User: The target is a WGR domain-containing protein from Bertelyvirus: MIPPPIVQDQHKVETYFVVHAQARSTKNGSVWPIYLAGDRVLKGWAQYPYHMTGDPPFRFQAIEAARAAAAKDTVGYKVENIVVTEHVVDTRTTIRTIDHRCTTT

The starting binder is an antibody Fv: VH: EVQLVESGGGLVQPGGSLRLSCAASGFTLKKYLTHWVRQAPGKGLEWVASIFAPFDNEYYADSVKGRFTISADTSKNTAYLQMNSLRAEDTAVYYCARSPPFYYYSGFDYWGQGTLVTVSS VL: DIQMTQSPSSLSASVGDRVTITCRASQSISYALAWYQQKPGKAPKLLIYSASTLQSGVPSRFSGSRSGTDFTLTISSLQPEDFATYYCQQDYKIYSLTFGQGTKVEIK

Predicted structure:
């Protein structure tokens, strides 16, 4: 007789925000994508996505934080086109035992 | 490997001019702020100038405004500091360093070895 | 300009001692403070950024903290290689960066 395989399922939902913007040079008009950095303490802008998490961030609070950050450093560039995206990561993990019977003969 | 190498230091008379170079390797200079920081003999660190080349953004300490010009040639991956109207108080080791642009809380993670500028009669 | 006042200007300590160096900003700079170590004839080395974040490769005996405009670098157990000069730096204003005056840590 073959024992049934063991299946374990885990379900995890995680939410984070990414604040996107563009930095535009006031001198030559060049544009770079930038991302707000800092969960609980504003740290400025990064050049790669920064995952903003925390209790309880509403999208208005993320937008307001982004606008406050944009006002801090306008010397030589402007922060434009601020967009907040909400990312819902729904992870399902299934663990199956492969039948690896050892013979003792 | 990230490296910054300064060159162009030397002895110059007051009122003279000198151009320093900062050759970057292991990263592309146009993705970072490049800074010049100087240190007079036996003294502390003093920020001099910074550039973010893609934006033509140049920033200067008050002590050097109008006399020094920071620039970059991204095709050569090299930053420059043109120093004019040199004074005795400009005597220092000049370091170049980098930091991420737009991010205030990063510090300067890589520095060059420094190049000595001596301004003396 | 944001002035960074560092104290003490020098101190003497023995291997194993707990060492504390302070830096005060003349205005609020949030967490925009870095700490550097410099040995004679060498470039500064970044130890701590964002007031309390340890740079990669820096020993865990180094730590940083903030209370308002007062910032502290702590070495929990001083080692022979830690005898150096330490500088704080604000990077709150990218158009007007400033350093503290330095603290020399010497062998007692």
């Amino acid at each position: 007789m073959i024992p049934p395989p063991i299946v374990q399922d885990q379900h995890k939902v995680e939410t984070y925000f990414v604040v996107h913007a563009q930095a535009r040079s006031t001198k030559n008009g060049s544009v770079w994508p930038i991302y707000l950095a800092g969960d609980r303490v504003l740290k400025g802008w990064a050049q790669y996505p920064y995952h903003m998490t925390g209790d309880p961030p509403f999208r208005f609070q993320a937008i307001e934080a982004a606008r406050a950050a944009a006002a801090k450093d306008t010397v030589g560039y402007k922060v434009e086109n601020i967009v907040v995206t909400e990312h819902v990561v729904d992870t399902r993990t299934t663990i199956r035992t492969i039948d690896h019977r050892c013979t003792t003969t | 490997e990230v490296q910054l190498v300064e060159s162009g230091g030397g002895l110059v008379q007051p009122g003279g001019s000198l151009r320093l170079s900062c050759a970057a390797s292991g990263f592309t200079l146009k993705k970072y702020l490049t800074h010049w920081v100087r240190q007079a003999p036996g003294k502390g660190l003093e920020w001099v100038a910074s550039i973010f080349a893609p934006f033509d953004n140049e920033y200067y300490a008050d002590s050097v405004k109008g006399r020094f010009t920071i620039s970059a040639d991204t095709s050569k991956n090299t930053a420059y500091l043109q120093m004019n109207s040199l004074r005795a108080e400009d005597t220092a080791v000049y370091y170049c360093a980098r930091s991420p642009p737009f991010y205030y809380y990063s510090g300067f993670d890589y520095w060059g070895q420094g190049t000595l500028v001596t301004v003396s009669s | 300009d944001i002035q960074m006042t560092q104290s003490p200007s020098s101190l003497s300590a023995s291997v194993g001692d707990r060492v504390t160096i302070t830096c005060r900003a003349s205005q609020s700079i949030s967490y925009a403070l870095a700490w550097y170590q410099q040995k004679p004839g060498k470039a500064p080395k970044l130890l701590i950024y964002s007031a309390s974040t340890l740079q990669s490769g820096v020993p865990s005996r180094f730590s940083g903290s903030r209370s308002g405009t007062d910032f502290t670098l702590t070495i929990s157990s001083l080692q022979p290689e830690d005898f150096a000069t330490y500088y704080c730096q604000q990077d709150y204003k990218i158009y007007s960066l400033t350093f503290g005056q330095g603290t020399k840590v010497e062998i007692k």

Where does it sit on the target?

Model: Mostly against beta strands. Heavy CDR-H2 meets the target stretch from Ala23 to Trp32, along with Val75 to Tyr77. Heavy CDR-H3 pairs its backbone with the target strand carrying Lys43 and Trp45, and light CDR-L3 reaches target Val75. Numbering is sequential along each chain, not by an antibody scheme. All structures and binding effects here are computed, not measured.

User: The first trial is light Tyr95→Lys, in CDR-L3, where the tyrosine rests on target Val75. Hypothetically, would that make binding worse or better?

Model: Far better, by prediction, and this variant becomes the reference, the best design so far on which further mutations are made. The lysine still rests on target Val75, while heavy Tyr103 loses contact with target Ala37. These contacts don't explain the gain.

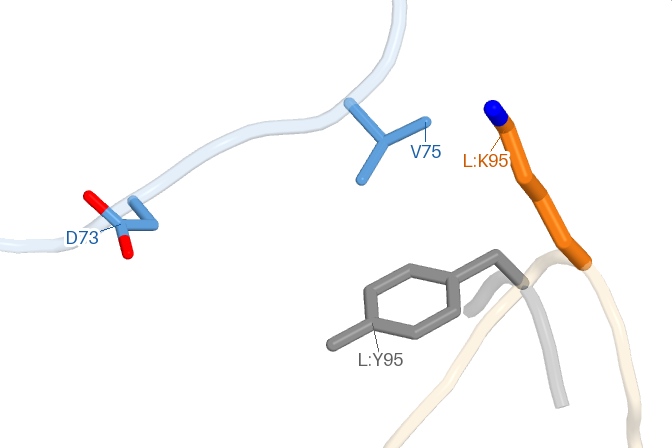
Light Tyr95→Lys near target Asp73 and Val75, with the old side chain gray, the new one orange and target residues blue. Only one of the repeated predictions is pictured each time, with dashes for its possible hydrogen bonds; a bond that most other predictions lack is treated as absent in the text.

User: Heavy Asn57 hydrogen-bonds to the backbone of target Gly76. Heavy Phe102 nestles among target Ala23, Ile34, Trp45, Gln47 and Tyr77, pairing backbones with Trp45. If we make heavy Asn57→Ser and Phe102→Trp, do we lose affinity?

Model: Yes, predicted affinity falls sharply, and no reliable binding arrangement emerges. A shortened hydrogen-bonding side chain or an oversized ring could be responsible, but this trial can't separate them.

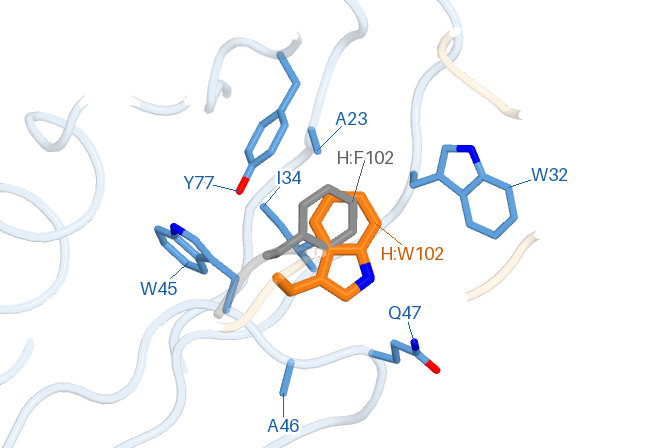
Heavy Phe102→Trp with target Ala23, Ile34, Trp45 and Tyr77.

User: Heavy Pro101, in CDR-H3, only grazes target Gln47 and Tyr77. What's the binding verdict on Pro101→Gly?

Model: Unfavorable: much weaker predicted binding, with the antibody's placement uncertain. Proline restricts the backbone and glycine frees it, so the proline may hold the loop in shape.

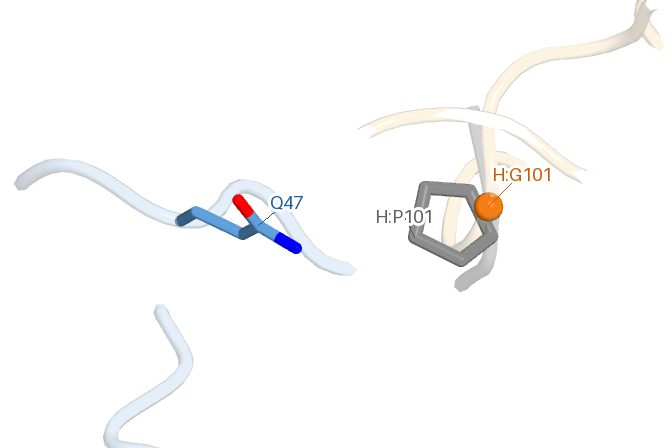
Heavy Pro101→Gly beside target Gln47.

User: Take heavy Phe102→Trp alone, in the pocket lined by target Ala23, Ile34 and Trp45. Does this variant retain less affinity than the reference?

Model: Yes, it is predicted to retain far less, and its contacts can't be assigned reliably. This mutation is therefore damaging without any change at heavy 57. The largely hydrophobic pocket probably fits a phenyl ring too closely to accept an indole.

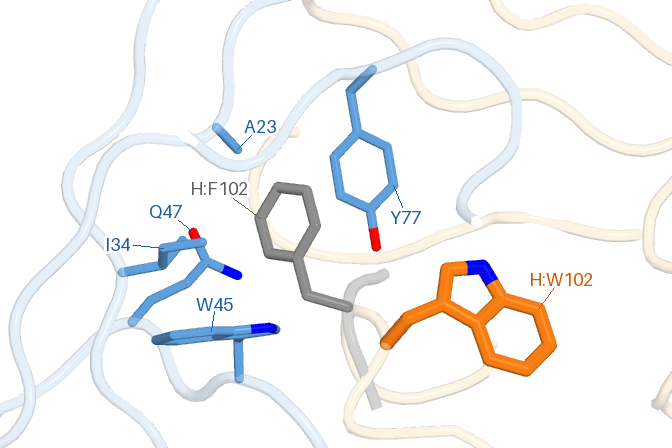
Heavy Phe102→Trp overlaid on the reference pose, with target Ala23, Ile34 and Trp45.

User: Heavy Phe55, in CDR-H2, lies against target Ala23, Ser25, Ser30, Trp32 and Tyr77, and its backbone hydrogen-bonds to Ser25. Is a variant with heavy Phe55→Ser, plus heavy Phe102→Val in the neighboring pocket, predicted to bind more strongly?

Model: No, it appears to bind far more weakly, with no dependable modelled complex. Removing both rings plausibly strips away much of the hydrophobic contact, though each mutation's share is unknown.

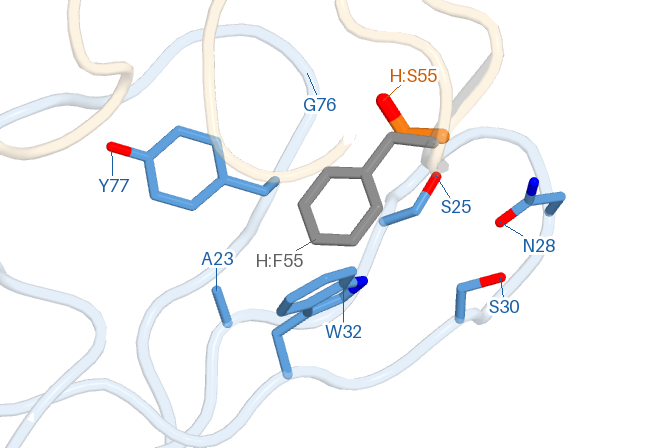
Heavy Phe55→Ser overlaid on the reference pose, with target Ser25, Trp32 and Tyr77.

User: Heavy Phe102→Ala removes the ring beside target Trp45, and light Lys95→Val replaces the side chain on target Val75. Is binding enhanced by the pair?

Model: No, it is greatly diminished in the prediction, which leaves the new contacts unresolved. Alanine's methyl group would leave the pocket mostly empty, but the light chain mutation may contribute too.

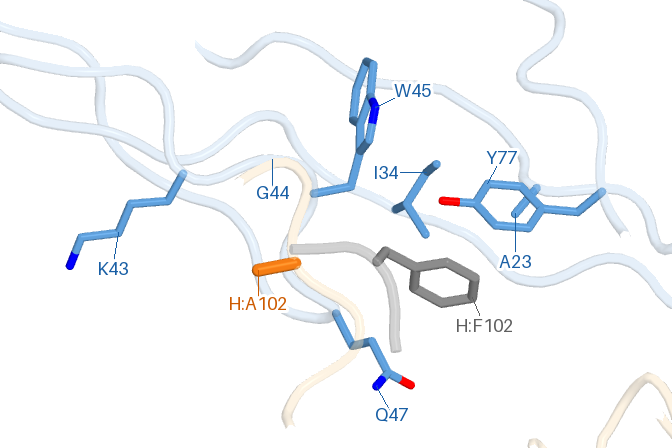
Heavy Phe102→Ala overlaid on the reference pose, with target Ile34, Trp45 and Tyr77.

User: Hypothetically, would heavy Asn57→Ser alone, changing the residue that hydrogen-bonds to target Gly76, make binding worse or better?

Model: Worse, as modelled. Serine merely brushes target Val75 and Gly76, probably too short to keep the bond. Elsewhere, heavy Phe102 gains contact with target Trp32, heavy Tyr104 hydrogen-bonds to the backbone of target Ala69, and heavy Tyr105 to target Lys72, yet these don't compensate.

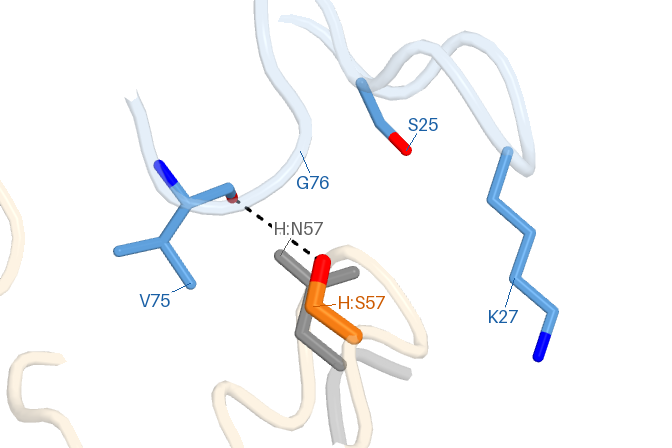
Heavy Asn57→Ser with target Ser25, Lys27, Val75 and Gly76.

User: Heavy Lys31, in CDR-H1, leans on target Trp32, and its backbone hydrogen-bonds to target Gln47. Heavy Asp56 hydrogen-bonds to target Asn28 and, through its backbone, Lys27. If we make heavy Lys31→Arg and Asp56→Ile, do we lose affinity?

Model: Yes, computed affinity falls. Arginine keeps the old contacts and adds packing against target Gln47. Isoleucine touches target Asn28 but makes neither hydrogen bond, and heavy Asn57 loses its bond to target Gly76. Disruption of this polar network seems the likelier cause, though neither mutation is isolated.

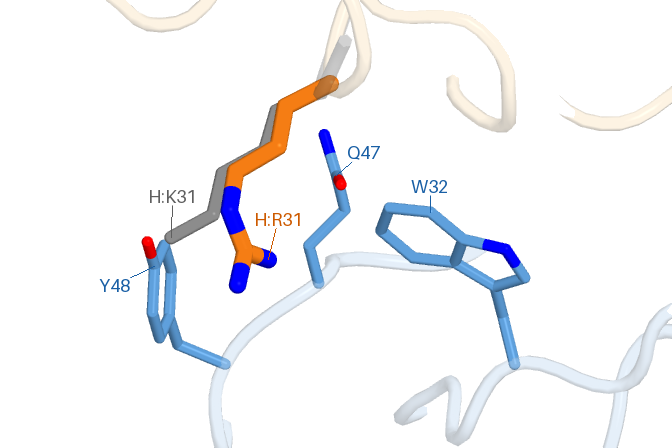
Heavy Lys31→Arg with target Trp32, Gln47 and Tyr48.

User: Back at the proline skimming target Gln47 and Tyr77, what's the binding verdict on heavy Pro101→Phe?

Model: Unfavorable: binding is expected to be much weaker, and no clear docking emerges. With both a tiny and a bulky replacement faring badly, proline's backbone constraint looks more important than its size.

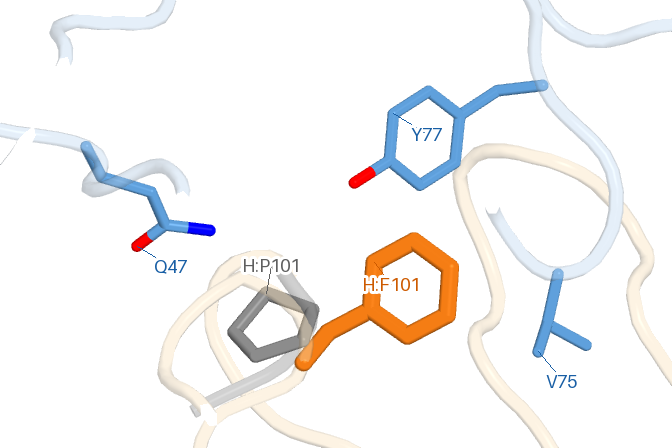
Heavy Pro101→Phe with target Gln47, Val75 and Tyr77.

User: Light Asp91, in CDR-L3, has no consistent contact with the target. Does the Asp91→Val variant retain less affinity than the reference?

Model: Yes, far less by prediction, and the antibody has no settled position. Target contacts don't explain this. The aspartate may support the neighboring loops through polar interactions that valine can't make.

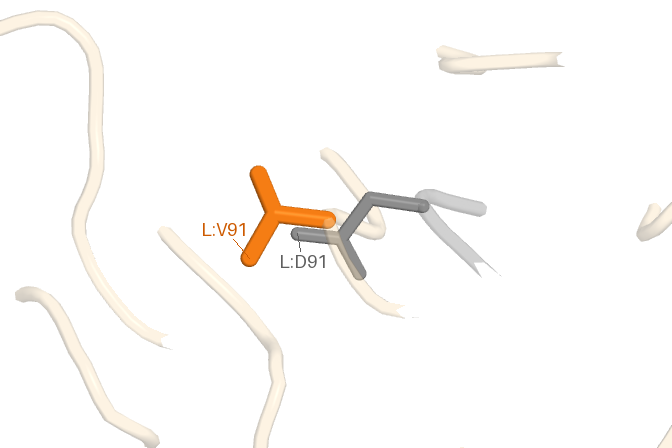
Light Asp91→Val, with no target residue close enough to be drawn.

User: Heavy Asn57→Asp puts a charge beside target Gly76, and heavy Phe102→Ala takes the ring away from target Ile34 and Trp45. Is this variant predicted to bind more strongly?

Model: No, it appears far weaker, without a trustworthy modelled interface. Aspartate's side chain can't donate a hydrogen bond as asparagine's does, and alanine can't fill the pocket. Either or both could matter.

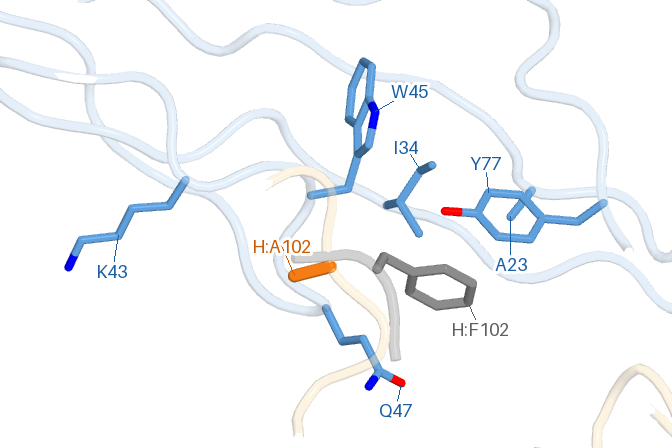
Heavy Phe102→Ala overlaid on the reference pose, with target Ala23, Ile34 and Trp45.

User: Is binding enhanced by heavy Asn57→Arg, at that same contact with the backbone of target Gly76?

Model: No, predicted binding is severely diminished, and the arginine's contacts are uncertain. It can donate hydrogen bonds, but it is long and charged. Taken with serine, this suggests the spot suits a neutral amide of asparagine's reach.

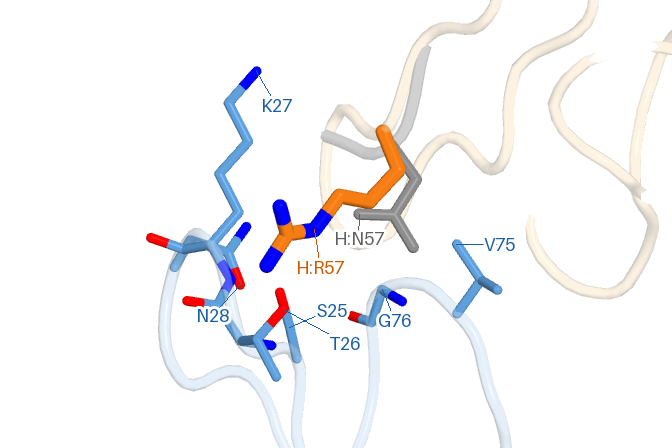
Heavy Asn57→Arg overlaid on the reference pose, with target Lys27, Val75 and Gly76.

User: Heavy Lys31→Thr shortens the side chain on target Trp32, and heavy Phe102→Asn replaces the ring by target Trp45. Hypothetically, is binding worse or better?

Model: Far worse in the prediction, with no convincing bound arrangement. Burying a polar amide among hydrophobic residues is probably costly, although the threonine's effect can't be separated out.

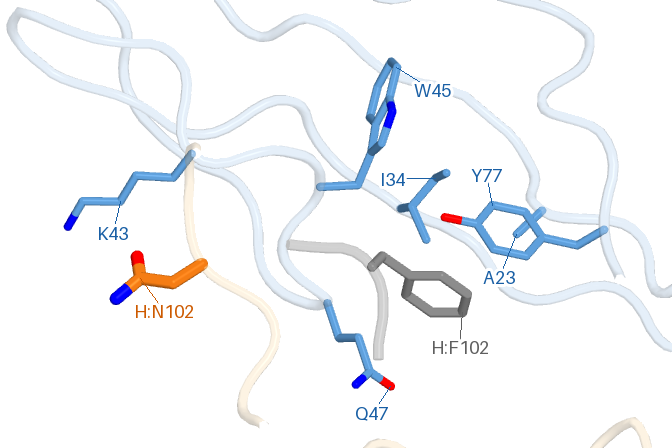
Heavy Phe102→Asn overlaid on the reference pose, with target Ile34, Trp45 and Tyr77.

User: Heavy Pro54 sits on target Trp32, its backbone hydrogen-bonding to target Asn28 and Ser30, while heavy Asp56 bonds to target Lys27 and Asn28. If we make heavy Pro54→Leu and Asp56→Gly, do we lose affinity?

Model: Yes, expected affinity falls steeply. Leucine still meets target Trp32 and glycine hardly reaches Lys27 and Asn28, with the hydrogen bonds at both positions gone. New bonds from heavy Tyr103 to target Trp45 and light Thr53 to target Lys43 don't make up for it. Losing a proline and gaining a glycine may loosen the CDR-H2 turn.

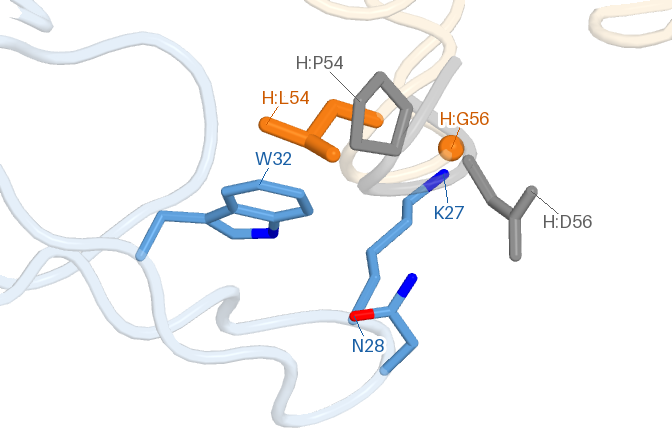
Heavy Pro54→Leu and Asp56→Gly with target Lys27, Asn28 and Trp32.

User: Heavy Tyr104, in CDR-H3, contacts target Leu42, Lys43, Gly44 and Lys72, pairing backbones with Lys43. Light Lys95 rests on target Val75. What's the binding verdict on heavy Tyr104→Trp with light Lys95→Glu?

Model: Favorable: stronger predicted binding, so both mutations enter the reference. Tryptophan keeps the tyrosine's contacts and also reaches target Leu36 and Ala69. Glutamate only skims target Val75, and heavy Asp56 loses its backbone bond to target Lys27. The larger ring plausibly covers more hydrophobic surface, but neither mutation can be credited alone. A positive charge at light 95 appears dispensable.

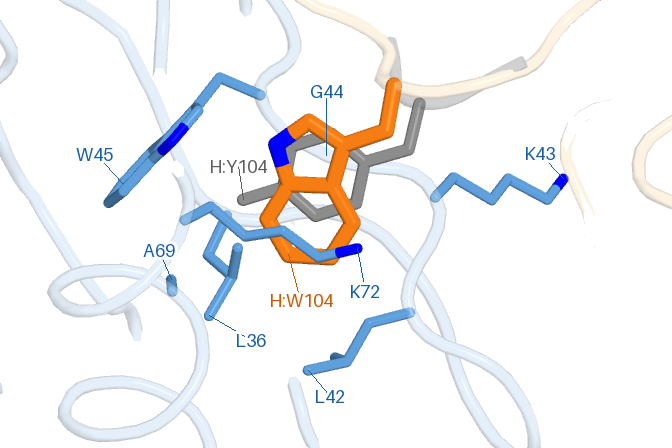
Heavy Tyr104→Trp with target Leu36, Leu42, Lys43, Ala69 and Lys72.

User: Light Tyr49, in the framework, just brushes target Lys43. Does the Tyr49→Trp variant retain less affinity than the new reference?

Model: No, it is predicted to retain about the same, and the reference keeps tyrosine. Tryptophan lies more fully against target Lys43, but extra contact with a flexible side chain at the rim may be worth little.

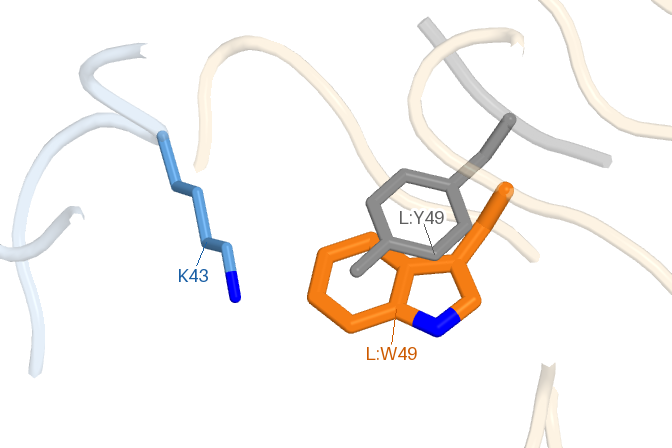
Light Tyr49→Trp beside target Lys43.

User: Heavy Tyr59, in CDR-H2, makes only glancing contact with target Val75 and Gly76. Is the Tyr59→Asn variant predicted to bind more strongly?

Model: No, it appears to bind much more weakly, and its modelled placement is unreliable. Such slight contacts don't account for the loss. The ring may brace the antibody's own loops.

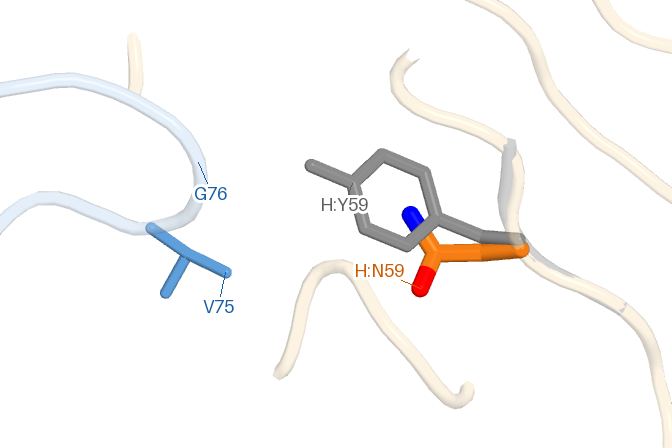
Heavy Tyr59→Asn overlaid on the reference pose, with target Val75 and Gly76.

User: Heavy Phe102→Tyr adds a hydroxyl to the ring among target Ala23, Ile34, Trp45, Gln47 and Tyr77. Is binding enhanced?

Model: No, computed binding is greatly diminished, with no well-defined complex. The pocket probably lacks either room or a hydrogen-bond partner for the hydroxyl, consistent with a close fit around phenylalanine.

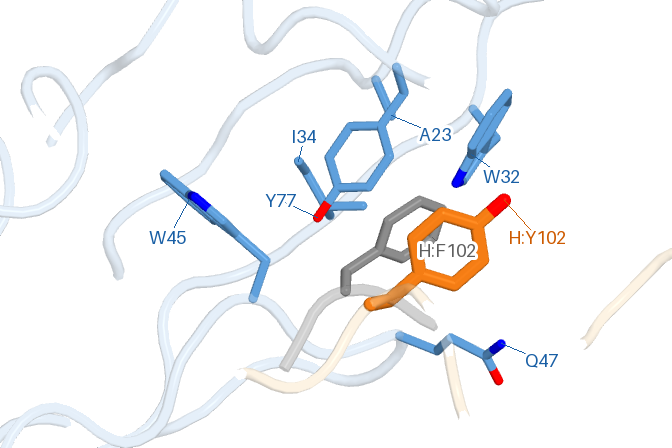
Heavy Phe102→Tyr with target Ala23, Ile34, Trp45 and Tyr77.

User: Which design is best overall?

Model: The one differing from the start by heavy Tyr104→Trp and light Tyr95→Glu. It is predicted to bind far better than the start, with moderate confidence in the modelled interface. Its sequence is: VH: EVQLVESGGGLVQPGGSLRLSCAASGFTLKKYLTHWVRQAPGKGLEWVASIFAPFDNEYYADSVKGRFTISADTSKNTAYLQMNSLRAEDTAVYYCARSPPFYWYSGFDYWGQGTLVTVSS VL: DIQMTQSPSSLSASVGDRVTITCRASQSISYALAWYQQKPGKAPKLLIYSASTLQSGVPSRFSGSRSGTDFTLTISSLQPEDFATYYCQQDYKIESLTFGQGTKVEIK

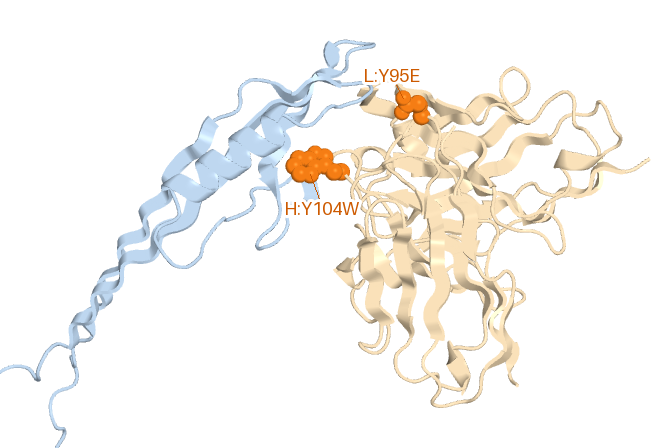
The final complex, with the target pale blue, the binder pale orange, and heavy Trp104 and light Glu95 as orange spheres.

User: What does this target want from a binder?

Model: The predictions favor an interface carried by heavy chain aromatics: Phe102 in the pocket by target Ile34 and Trp45, Phe55 against target Trp32 and Tyr77, and Trp104 reaching target Leu36 and Ala69, with CDR-H3 pairing its backbone to the target strand. Around them, they favor hydrogen bonds from heavy Asn57, Asp56 and the backbone of Pro54. At light 95, lysine is preferred to tyrosine, and glutamate works alongside heavy Trp104. The evidence for heavy 54, 55, 56 and 104 comes only from paired mutations.

They disfavor enlarging heavy Phe102 or adding a hydroxyl, probably shrinking it too, and making heavy Asn57 shorter or long and charged. They also favor keeping heavy Pro101, heavy Tyr59 and light Asp91, which touch the target little or not at all but may hold the binding loops in shape.